Recognition of pantothenate synthetase by an antibody Fv

An asparagine sits in a loop just beyond the end of a helix, offering both its side-chain amide and its backbone for hydrogen bonding. It lies among acidic and hydrophobic residues on the target, a Chloroflexota protein annotated as pantothenate synthetase. Every structure described here is a computational estimate, as is every gain, loss or lack of effect.

Target sequence: MRMLLRAIIPTDAGNARFKDGSMKEALDSVLGDMNPEAVYFYLENGRRACIMIFEMNDVSQLPAAVEPWFLSMGADVTLVPVMNGEDFEKAGPSLGATIQKYQKYM

Starting antibody Fv: VH: QVQLQQPGAELVKPGASVKLSCKASGYTLTSSSMHWVKQRPGRGLEWIGRISPKLGNIAYNEKFKSKATLTVDKPSSTAYMALSSLTSADSAVYYCARYKMTLFGIDPYWGQGTTLTVSS VL: QAVVTQESALTTSPGETVTLTCRSSTGAVTDGHHVNWVQEKPDHLFTGLIGGTSYRQPGVPARFSGSLIGDKAALTITGGQTEDEAIYFCALRFGSLWVFGGGTKLTVL

Here is the predicted structure of the unmutated complex.
């Protein structure tokens, strides 16, 4: 199942990782553990942020996905299922059937 | 220094099973995905599967799903691929390859391969 | 099931620039396919050249470069040399799965 993880890193924790020189090592470790499809770094409300797209095949994988961010960065984590274009195309029949069934309430 | 040690050759009889080893050193085995690749003369490379670190995800090429089983022994830092019900079509060179994802991309490192001969 | 296609053979000369391509049956190749290029030399010697679309591996000569051109991944050898005669494979990631191309045999005459 394709997932989006968003990590918002507190300024003090991010500064500490840069100051002690461990930021790259921590990020490389998380990337190696999760093997994500895509990674982006950006600013959100003035804080360092990371978005990752990765595969989670079972709900028991949830701690292994989020705890590295909690423990290494003290991050606020959002985790949601997402679709790419191919996934959206596969959803077409189900979407069409759903629209047909429920459009009477519009 | 990254090293992936594979036995140079294995000779087995048809119908038997074999467990090919890939001993990793110079990095933590669970910090990167381990891939297995089959090469027969003139047939190019066939991806067999990978075993992902920490999350424990294993992915197989459907062609090999009933043939190959990937495992890792963390204490010995060794990845394994078991091949079952061997035939002459399984005679090939088999590589382990570490694929490490980093901020800059993918950092592959290949073992030297094991030549498997299936012969009566 | 995805099929990854490469030129079966290409011929070049020392000092010339040659471009190898890698096409996906599923559509355009993107950074999300985690393109990687490996070189096979005699005696089953495999060397990773490019990991990700354009990241040259440490120790790989600067004449090797990776890119996306149109809907394909590309490996460009700028000013090819006789020792570049080899078989070149691309591999693409599709979710949890990987697919190798058929390989391109590069001859340098």
């Amino acid at each position: 199942m394709r997932m989006l993880l968003r990590a918002i890193i507190p300024t003090d924790a991010g500064n500490a990782r840069f100051k002690d020189g461990s930021m790259k090592e921590a990020l490389d470790s998380v990337l190696g553990d999760m093997n994500p499809e895509a990674v982006y770094f950006y600013l959100e409300n003035g804080r360092r942020a990371c978005i990752m797209i990765f595969e989670m095949n079972d709900v028991s994988q949830l701690p292994a996905a989020v705890e590295p961010w909690f423990l290494s960065m003290g991050a606020d984590v959002t985790l949601v299922p997402v679709m790419n274009g191919e996934d959206f195309e596969k959803a077409g029949p189900s979407l069409g059937a759903t629209i047909q069934k429920y459009q009477k309430y519009m | 220094q990254v090293q992936l040690q594979q036995p140079g050759a294995e000779l087995v009889k048809p119908g038997a099973s074999v467990k090919l080893s890939c001993k990793a050193s110079g990095y933590t085995l669970t910090s990167s995905s381990m891939h297995w690749v089959k090469q027969r003369p003139g047939r190019g490379l066939e991806w067999i599967g990978r075993i992902s670190p920490k999350l424990g995800n294993i992915a197989y090429n459907e062609k090999f799903k009933s043939k190959a089983t990937l495992t890792v022994d963390k204490p010995s830092s060794t990845a394994y691929m078991a091949l079952s019900s061997l035939t002459s079509a399984d005679s090939a060179v088999y590589y382990c390859a570490r694929y490490k994802m980093t901020l800059f991309g993918i950092d592959p490192y290949w073992g030297q391969g094991t030549t498997l001969t299936v012969s009566s | 099931q995805a099929v990854v296609t490469q030129e079966s053979a290409l011929t070049t000369s020392p000092g010339e620039t040659v471009t190898l391509t890698c096409r996906s049956s599923t559509g355009a190749v993107t950074d999300g396919h985690h393109v990687n290029w490996v070189q096979e030399k005699p005696d089953h010697l495999f060397t990773g050249l490019i990991g990700g679309t354009s990241y040259r591996q440490p120790g790989v000569p600067a004449r090797f470069s990776g890119s996306l051109i149109g809907d394909k991944a590309a490996l460009t050898i700028t000013g090819g040399q006789t020792e570049d005669e080899a078989i070149y494979f691309c591999a693409l990631r599709f979710g949890s799965l990987w697919v190798f191309g058929g390989g391109t045999k590069l001859t340098v005459l």

Residues are numbered sequentially along each chain, without an antibody numbering scheme. Binder residues are labelled VH or VL, and unlabelled residues, such as that asparagine, Asn35, belong to the target. Each mutant is made from the current lead and compared with it, beginning with the starting design.

Mutant 1. Changing VH arginine 50 to lysine and VH leucine 55 to isoleucine, both in CDR-H2, decreases predicted affinity. In the current lead, VH Arg50 only grazes Asn35, while VH Leu55 rests against Gln61 and hydrogen-bonds to it through the backbone. The mutant cannot be placed reliably on the target. Charge and hydrophobicity are conserved, so side-chain shape may matter at one or both positions. Neither change is kept.

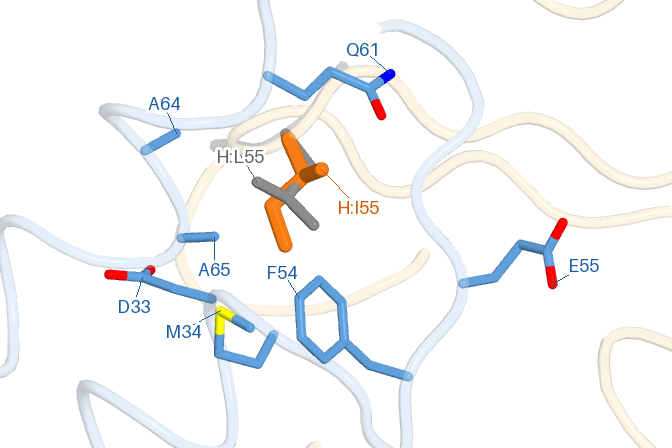
VH leucine 55 to isoleucine, with the old side chain gray, the new one orange, and target residues including Met34, Phe54 and Gln61 blue. Only one of the repeated predictions is pictured each time, with dashes for its possible hydrogen bonds; the text counts only contacts that most of the models share.

Mutant 2. VH proline 53 to isoleucine, combined with VL arginine 93 to asparagine, is predicted to be severely damaging. The proline makes only glancing contact with Gly32 and Asp33. The arginine, in CDR-L3, hydrogen-bonds to the backbone of Asn35 and Pro36 and lies against Glu37. No dependable model of the mutant complex emerges. Asparagine is probably too short to make those bonds, although removing the proline could also loosen CDR-H2.

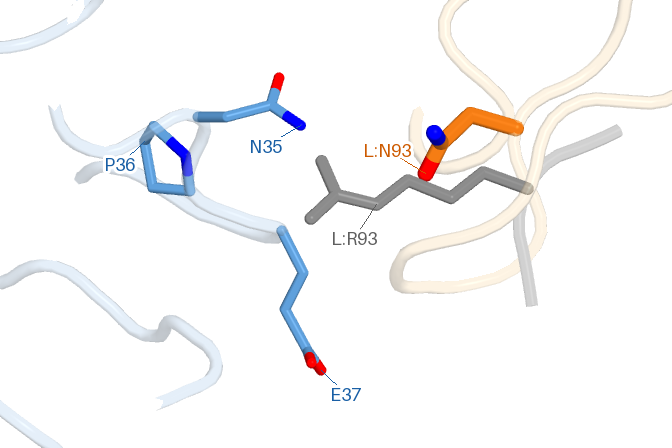
VL arginine 93 to asparagine, beside target Asn35, Pro36 and Glu37.

Mutant 3. VH serine 31 to threonine is predicted to be tolerated, with no real gain or loss. This CDR-H1 serine brushes Gly32, and threonine brushes both Gly32 and Asp33. The added methyl group seems to lie at the rim of the interface, where it buries little surface. The current lead retains serine.

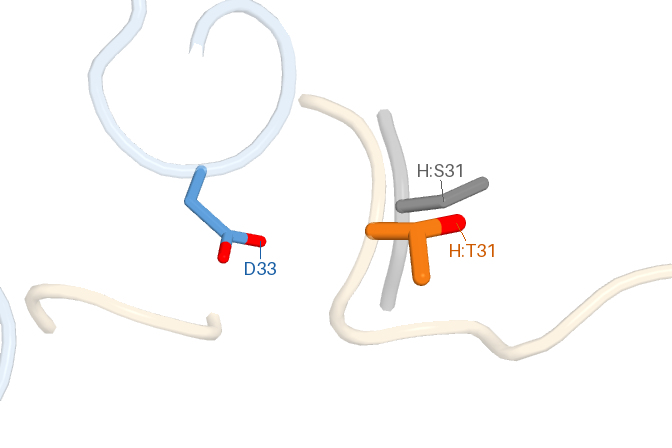
VH serine 31 to threonine, near target Asp33.

Mutant 4. With VL arginine 93 changed to lysine alone, predicted affinity decreases sharply. The mutant's binding geometry is uncertain, but the comparison shows that positive charge is not enough. Arginine's flat guanidinium group can donate hydrogen bonds to the backbone of Asn35 and Pro36 together, an arrangement that lysine's single amino group presumably cannot reproduce. The same loss could account for mutant 2.

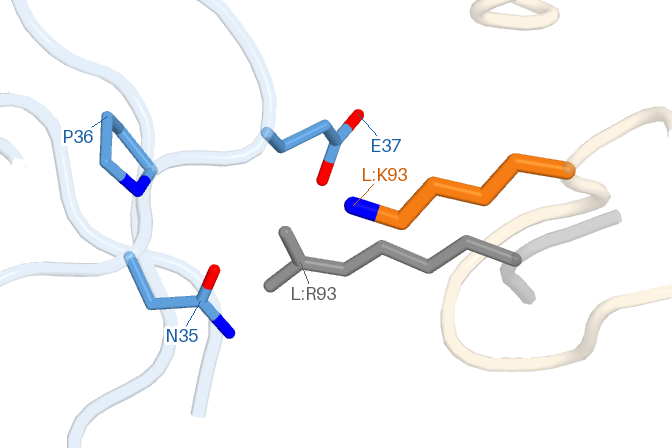
VL arginine 93 to lysine, beside target Asn35, Pro36 and Glu37.

Mutant 5. The pairing of VH arginine 50 to tyrosine with VH asparagine 57 to aspartate is far inferior by the score. VH Asn57 originally hydrogen-bonds to the target's Asn57 and Gln61, and VH Arg50 lies at the edge of Asn35. The new contacts cannot be assigned. Aspartate lacks the amide's donor group, and both changes make CDR-H2 more negative near Glu55, so either could be responsible.

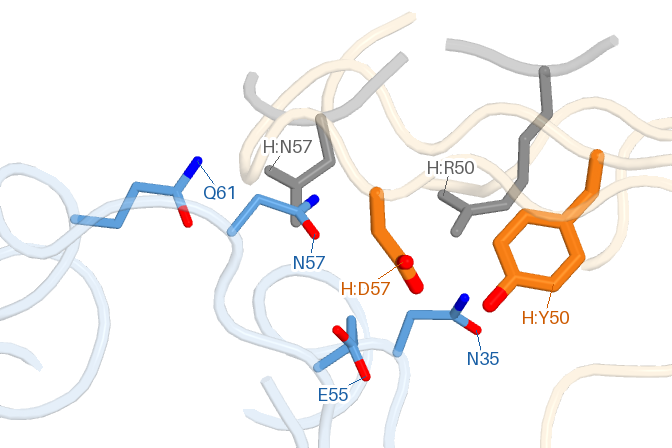
VH asparagine 57 to aspartate and VH arginine 50 to tyrosine, with target Asn35, Glu55, Asn57 and Gln61.

Mutant 6. When VH leucine 103 is changed to phenylalanine, the modelled interface deteriorates. This CDR-H3 leucine nestles among Lys24, Leu27, Leu31 and Phe41, while its backbone hydrogen-bonds to Asp28. Phenylalanine yields no trustworthy bound arrangement. It is hydrophobic too, so the likely difficulty is fitting a larger, rigid ring into a patch that accommodates a branched aliphatic chain.

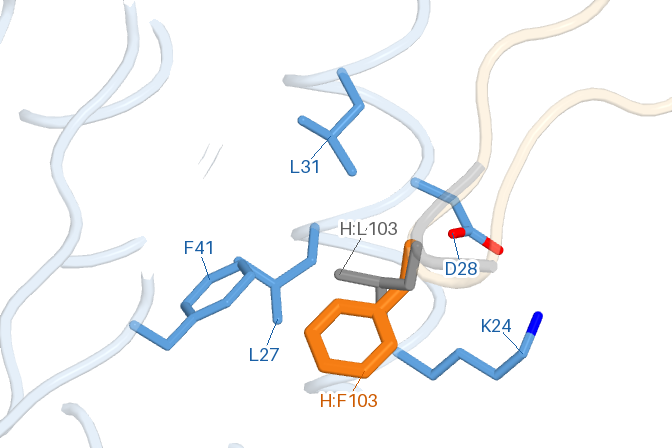
VH leucine 103 to phenylalanine, among target Lys24, Leu27, Asp28, Leu31 and Phe41.

Mutant 7. Two CDR-H1 changes, VH threonine 30 to tyrosine and VH serine 33 to leucine, are together predicted to be damaging. The original small residues just reach Asp33 and Asn35, respectively. Light contact need not mean that there is room to spare, and the larger side chains may crowd the interface. With the mutant's position unresolved, neither can be singled out.

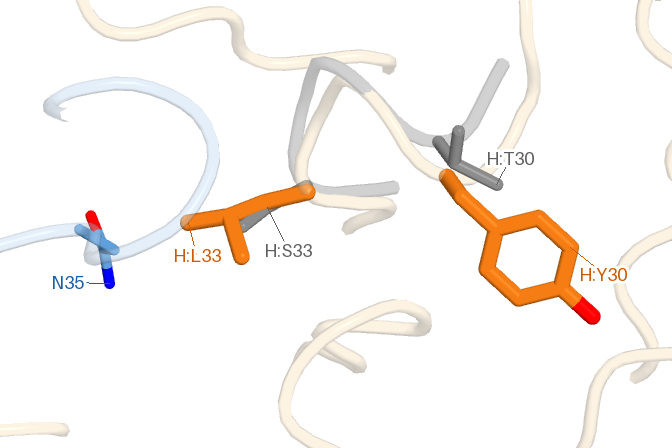
VH serine 33 to leucine and VH threonine 30 to tyrosine, with target Asn35.

Mutant 8. Predicted affinity decreases on changing VH threonine 102 to tyrosine. The threonine skims Asp28 and Leu31 on the target helix, and the tyrosine mutant has no well-defined placement. Such faint original contacts do not explain the loss, though a long aromatic side chain may be hard to accommodate against the helix.

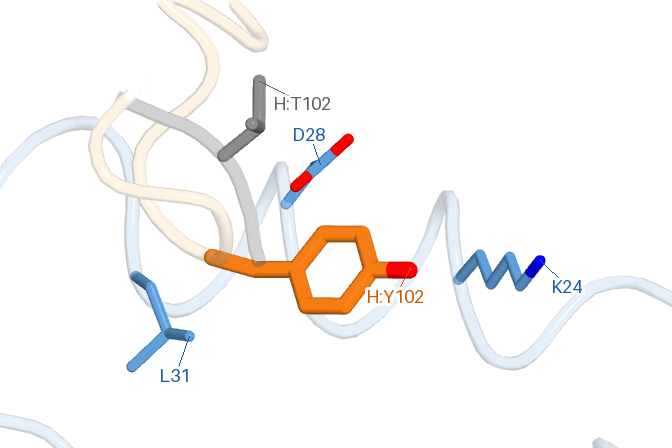
VH threonine 102 to tyrosine, facing target Lys24, Asp28 and Leu31.

Mutant 9. VH serine 33 to phenylalanine, together with VH leucine 103 to phenylalanine, makes the modelled interface deteriorate greatly. The changes replace a light contact with Asn35 and the leucine's hydrophobic packing, and no credible complex results. Because the loss exceeds that from VH Phe103 alone in mutant 6, the ring at VH position 33 appears to add its own penalty, perhaps by crowding Asn35. The starting design remains the current lead.

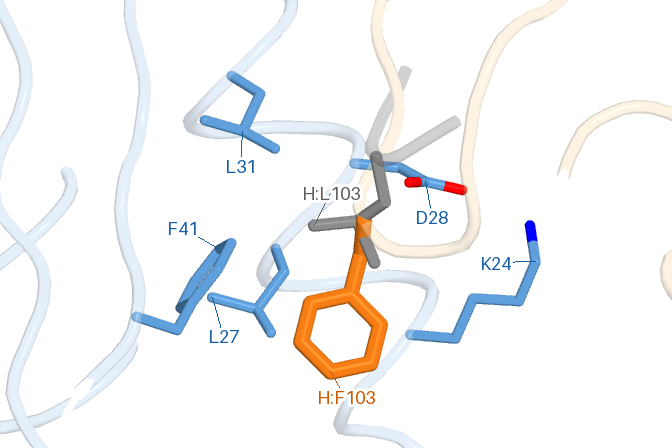
VH leucine 103 to phenylalanine, with target Lys24, Leu27, Leu31 and Phe41.

Mutant 10. VH serine 52 to threonine is predicted to be advantageous. Serine grazes Asn35, and threonine grazes Asp33 as well. The clearer differences lie elsewhere: VH Leu55 now packs against Met34, and VH Thr102 against Asp28. The β-branched side chain may therefore act indirectly, steadying CDR-H2 and letting the antibody sit closer. This mutant becomes the current lead.

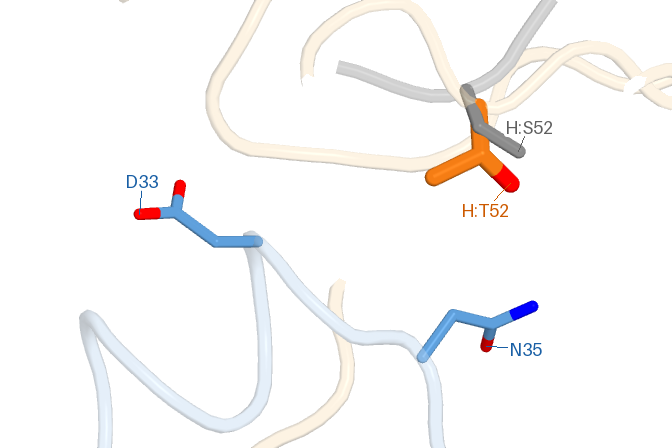
VH serine 52 to threonine, near target Asp33 and Asn35.

Mutant 11. Changing VH threonine 30 to asparagine and VH leucine 55 to tyrosine gives a design that is far inferior by the score. VH Thr30 hardly reaches Asp33, whereas VH Leu55 fits against Met34, Gln61 and Ala64 and bonds to Gln61 through its backbone. The mutant cannot be positioned with confidence. A bulky, polar-tipped ring in that largely nonpolar recess is the more plausible cause, but the two changes are not separated.

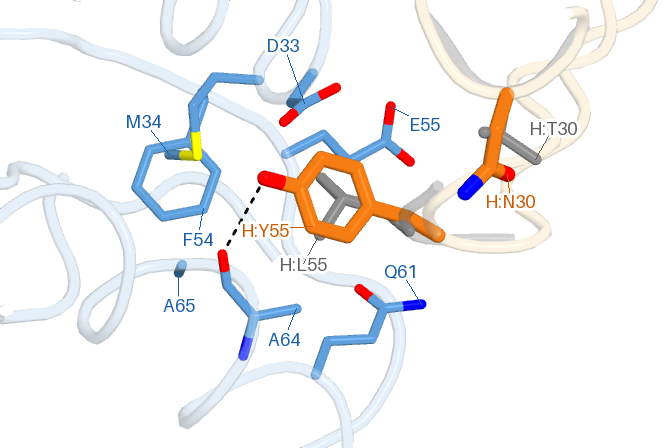
VH leucine 55 to tyrosine and VH threonine 30 to asparagine, with target residues including Asp33, Met34, Gln61 and Ala64.

Mutant 12. With VH lysine 54 changed to alanine and VH threonine 102 to isoleucine, predicted affinity increases. Each keeps its packing partner, Asp33 and Asp28 respectively, while the CDR-H2 contacts rearrange. VH Leu55 gains Ala65 but loses its backbone bond to Gln61. VH Asn57 exchanges its hydrogen bonds to the target's Asn57 and Gln61 for packing against the former, which also gains a hydrogen bond with the backbone of VH Ile58. A positive charge beside Asp33 thus seems dispensable, and isoleucine may suit the helix by keeping threonine's branching without tyrosine's length. Their separate contributions are unknown, and both are carried forward.

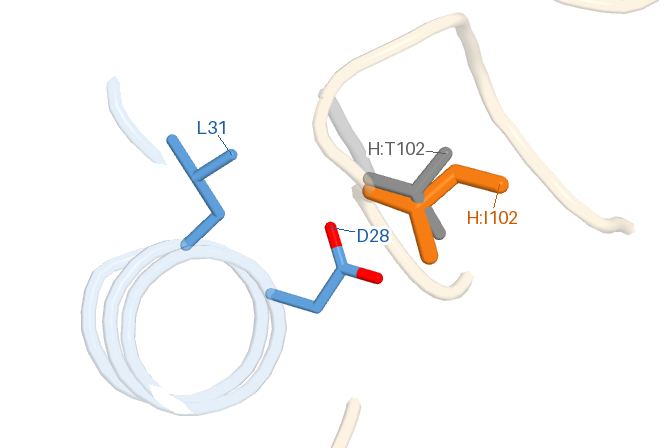
VH threonine 102 to isoleucine, facing target Asp28 and Leu31.

Mutant 13. VH methionine 101 to valine leaves predicted affinity essentially unchanged. Both side chains lie against Leu31, Asn35 and Pro36, and the main-chain hydrogen bond with Gly32 persists. VH Lys100 gains contact with Gly32 while VH Leu103 loses contact with Leu31, shifts that may offset each other. Methionine stays in the current lead.

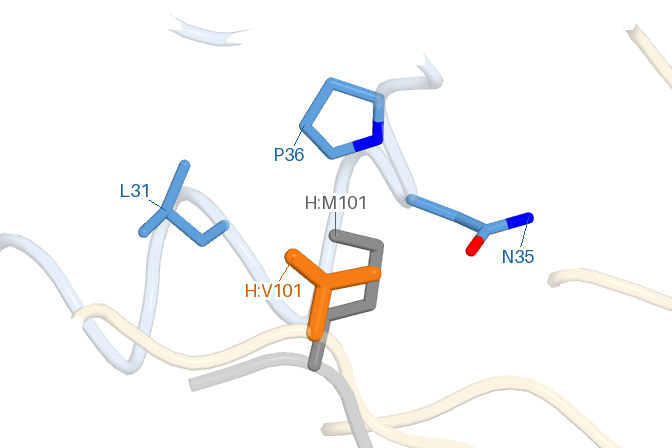
VH methionine 101 to valine, beside target Leu31, Asn35 and Pro36.

Mutant 14. The modelled interface deteriorates markedly when VH serine 33 is changed to leucine and VL serine 96 to threonine. Leucine makes fuller contact with Asn35, but the VL serine's hydrogen bond to Glu55 gives way to simple packing. CDR-H2 also regains the hydrogen bonds it gave up in mutant 12, while VH Leu55 leaves Ala64 and Ala65 and VH Ile58 loses its backbone bond to the target's Asn57. The restored bonds apparently do not make up for these losses. Either change could be the cause, and both are discarded.

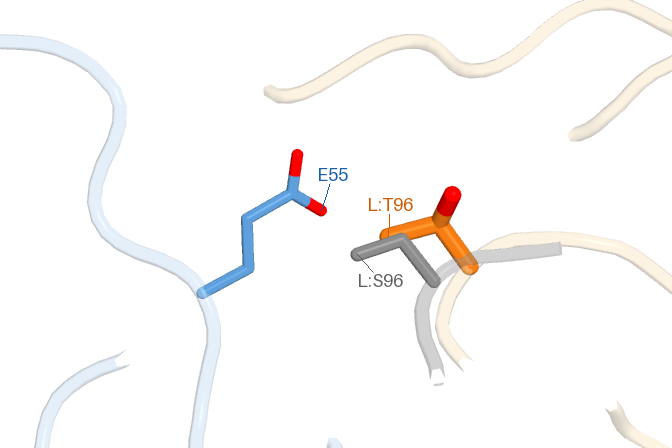
VL serine 96 to threonine, next to target Glu55.

Mutant 15. VH serine 32 to alanine, combined with VH methionine 101 to tyrosine, is superior by the score. Alanine, like serine, only brushes Gly32. Tyrosine preserves the packing against Leu31, Asn35 and Pro36 and the main-chain bond with Gly32. Around Asn35, VH Ser33 gains a hydrogen bond and VH Arg50 gains packing, while VL Arg93 loses a hydrogen bond but still holds the backbone. The ring may cover this loop more fully than methionine or valine, though the alanine could also contribute by adjusting CDR-H1. Both changes enter the current lead.

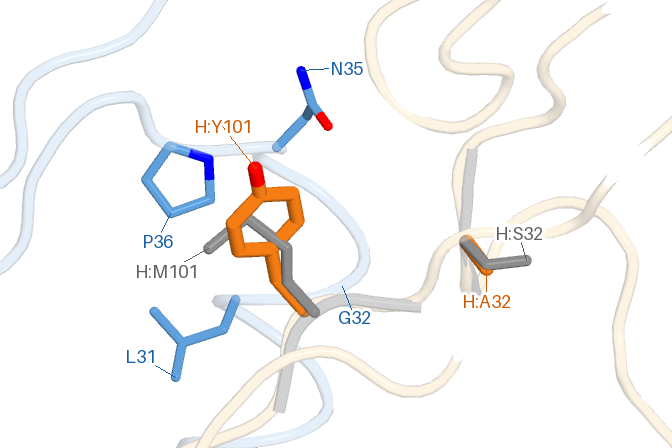
VH methionine 101 to tyrosine and VH serine 32 to alanine, with target Leu31, Gly32, Asn35 and Pro36.

Mutant 16. VH serine 33 to alanine is predicted to be tolerated, without benefit. The serine's hydrogen bond to Asn35 becomes a packing contact, and VH Arg50 no longer packs against that residue. The hydroxyl therefore seems to add little. Since every mutant with leucine or phenylalanine here fares worse, small size may be the main requirement. Serine is retained.

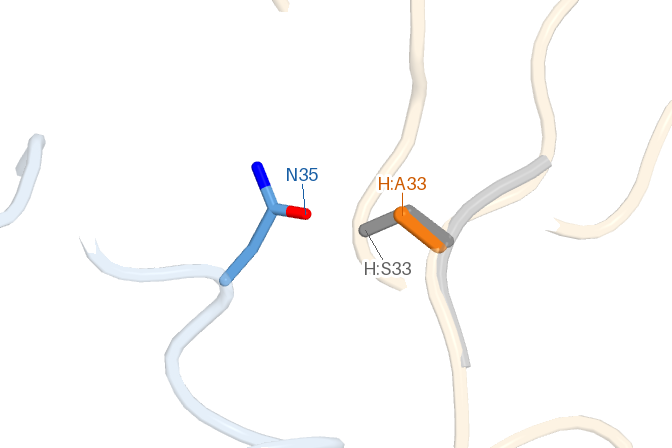
VH serine 33 to alanine, beside target Asn35.

Mutant 17. Changing VH serine 31 to threonine and VH phenylalanine 104 to glutamate decreases predicted affinity steeply. The serine lightly touches Gly32 and Asp33, the phenylalanine lies against Lys24, and the mutant's own contacts are indeterminate. The threonine is neutral in mutant 3, albeit in an earlier background, which points to the glutamate. Although it could in principle pair with lysine, the useful contact is probably between the ring and the hydrocarbon stem of Lys24. The current lead stands.

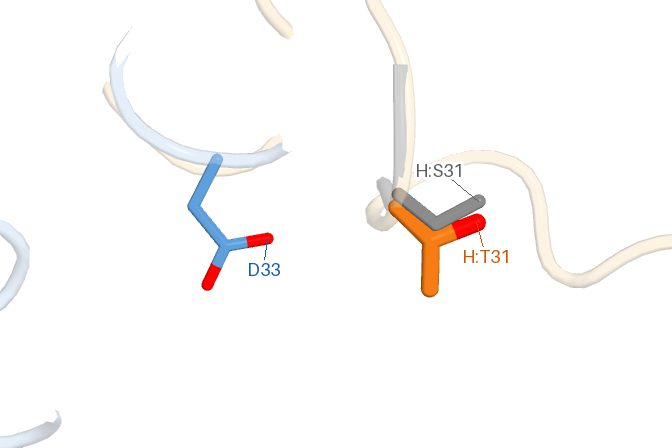
VH serine 31 to threonine near target Asp33, with the mutant superimposed on the earlier design's pose.

The best design overall is mutant 15, which carries VH Ala32, Thr52, Ala54, Tyr101 and Ile102 with an unchanged VL. It is far superior to the starting design by the score, and its interface is modelled with confidence.

Final antibody Fv: VH: QVQLQQPGAELVKPGASVKLSCKASGYTLTSASMHWVKQRPGRGLEWIGRITPALGNIAYNEKFKSKATLTVDKPSSTAYMALSSLTSADSAVYYCARYKYILFGIDPYWGQGTTLTVSS VL: QAVVTQESALTTSPGETVTLTCRSSTGAVTDGHHVNWVQEKPDHLFTGLIGGTSYRQPGVPARFSGSLIGDKAALTITGGQTEDEAIYFCALRFGSLWVFGGGTKLTVL

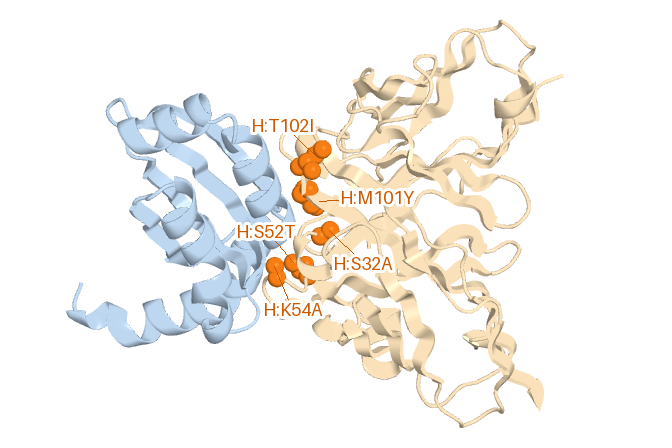
The whole final complex, with the target pale blue, the binder pale orange and the side chains that differ from the start as orange spheres.

The predictions favor a binder that surrounds the Asn35 loop and places a leucine on a hydrophobic patch to either side. At the loop, they favor arginine at VL 93 for backbone hydrogen bonds, a small residue at VH 33 and threonine at VH 52. VL His34, never varied, holds Glu37. VH 101 accepts methionine or valine, and tyrosine there does better in combination with alanine at VH 32.

On one flank, VH Leu103 meets Leu31 and Phe41, VH Phe104 covers Lys24, and VH Ile102, introduced along with VH Ala54, rests on Asp28. On the other, VH Leu55 sits among Met34, Phe54, Ala64 and Ala65. A salt bridge from VH Arg50 to Glu55 supports it, as do hydrogen bonds from VH residues 56 to 58 to the target's Gln61, Glu55 and Asn57.

Single changes argue against lysine at VL 93, tyrosine at VH 102 and phenylalanine at VH 103. Paired changes argue, less directly, against bulk at VH 33, replacing VH Leu55, glutamate at VH 104 and a more negative surface opposite Glu55. Preserving a side chain's charge or hydrophobicity does not by itself preserve predicted affinity at this site, where shape appears to matter as well.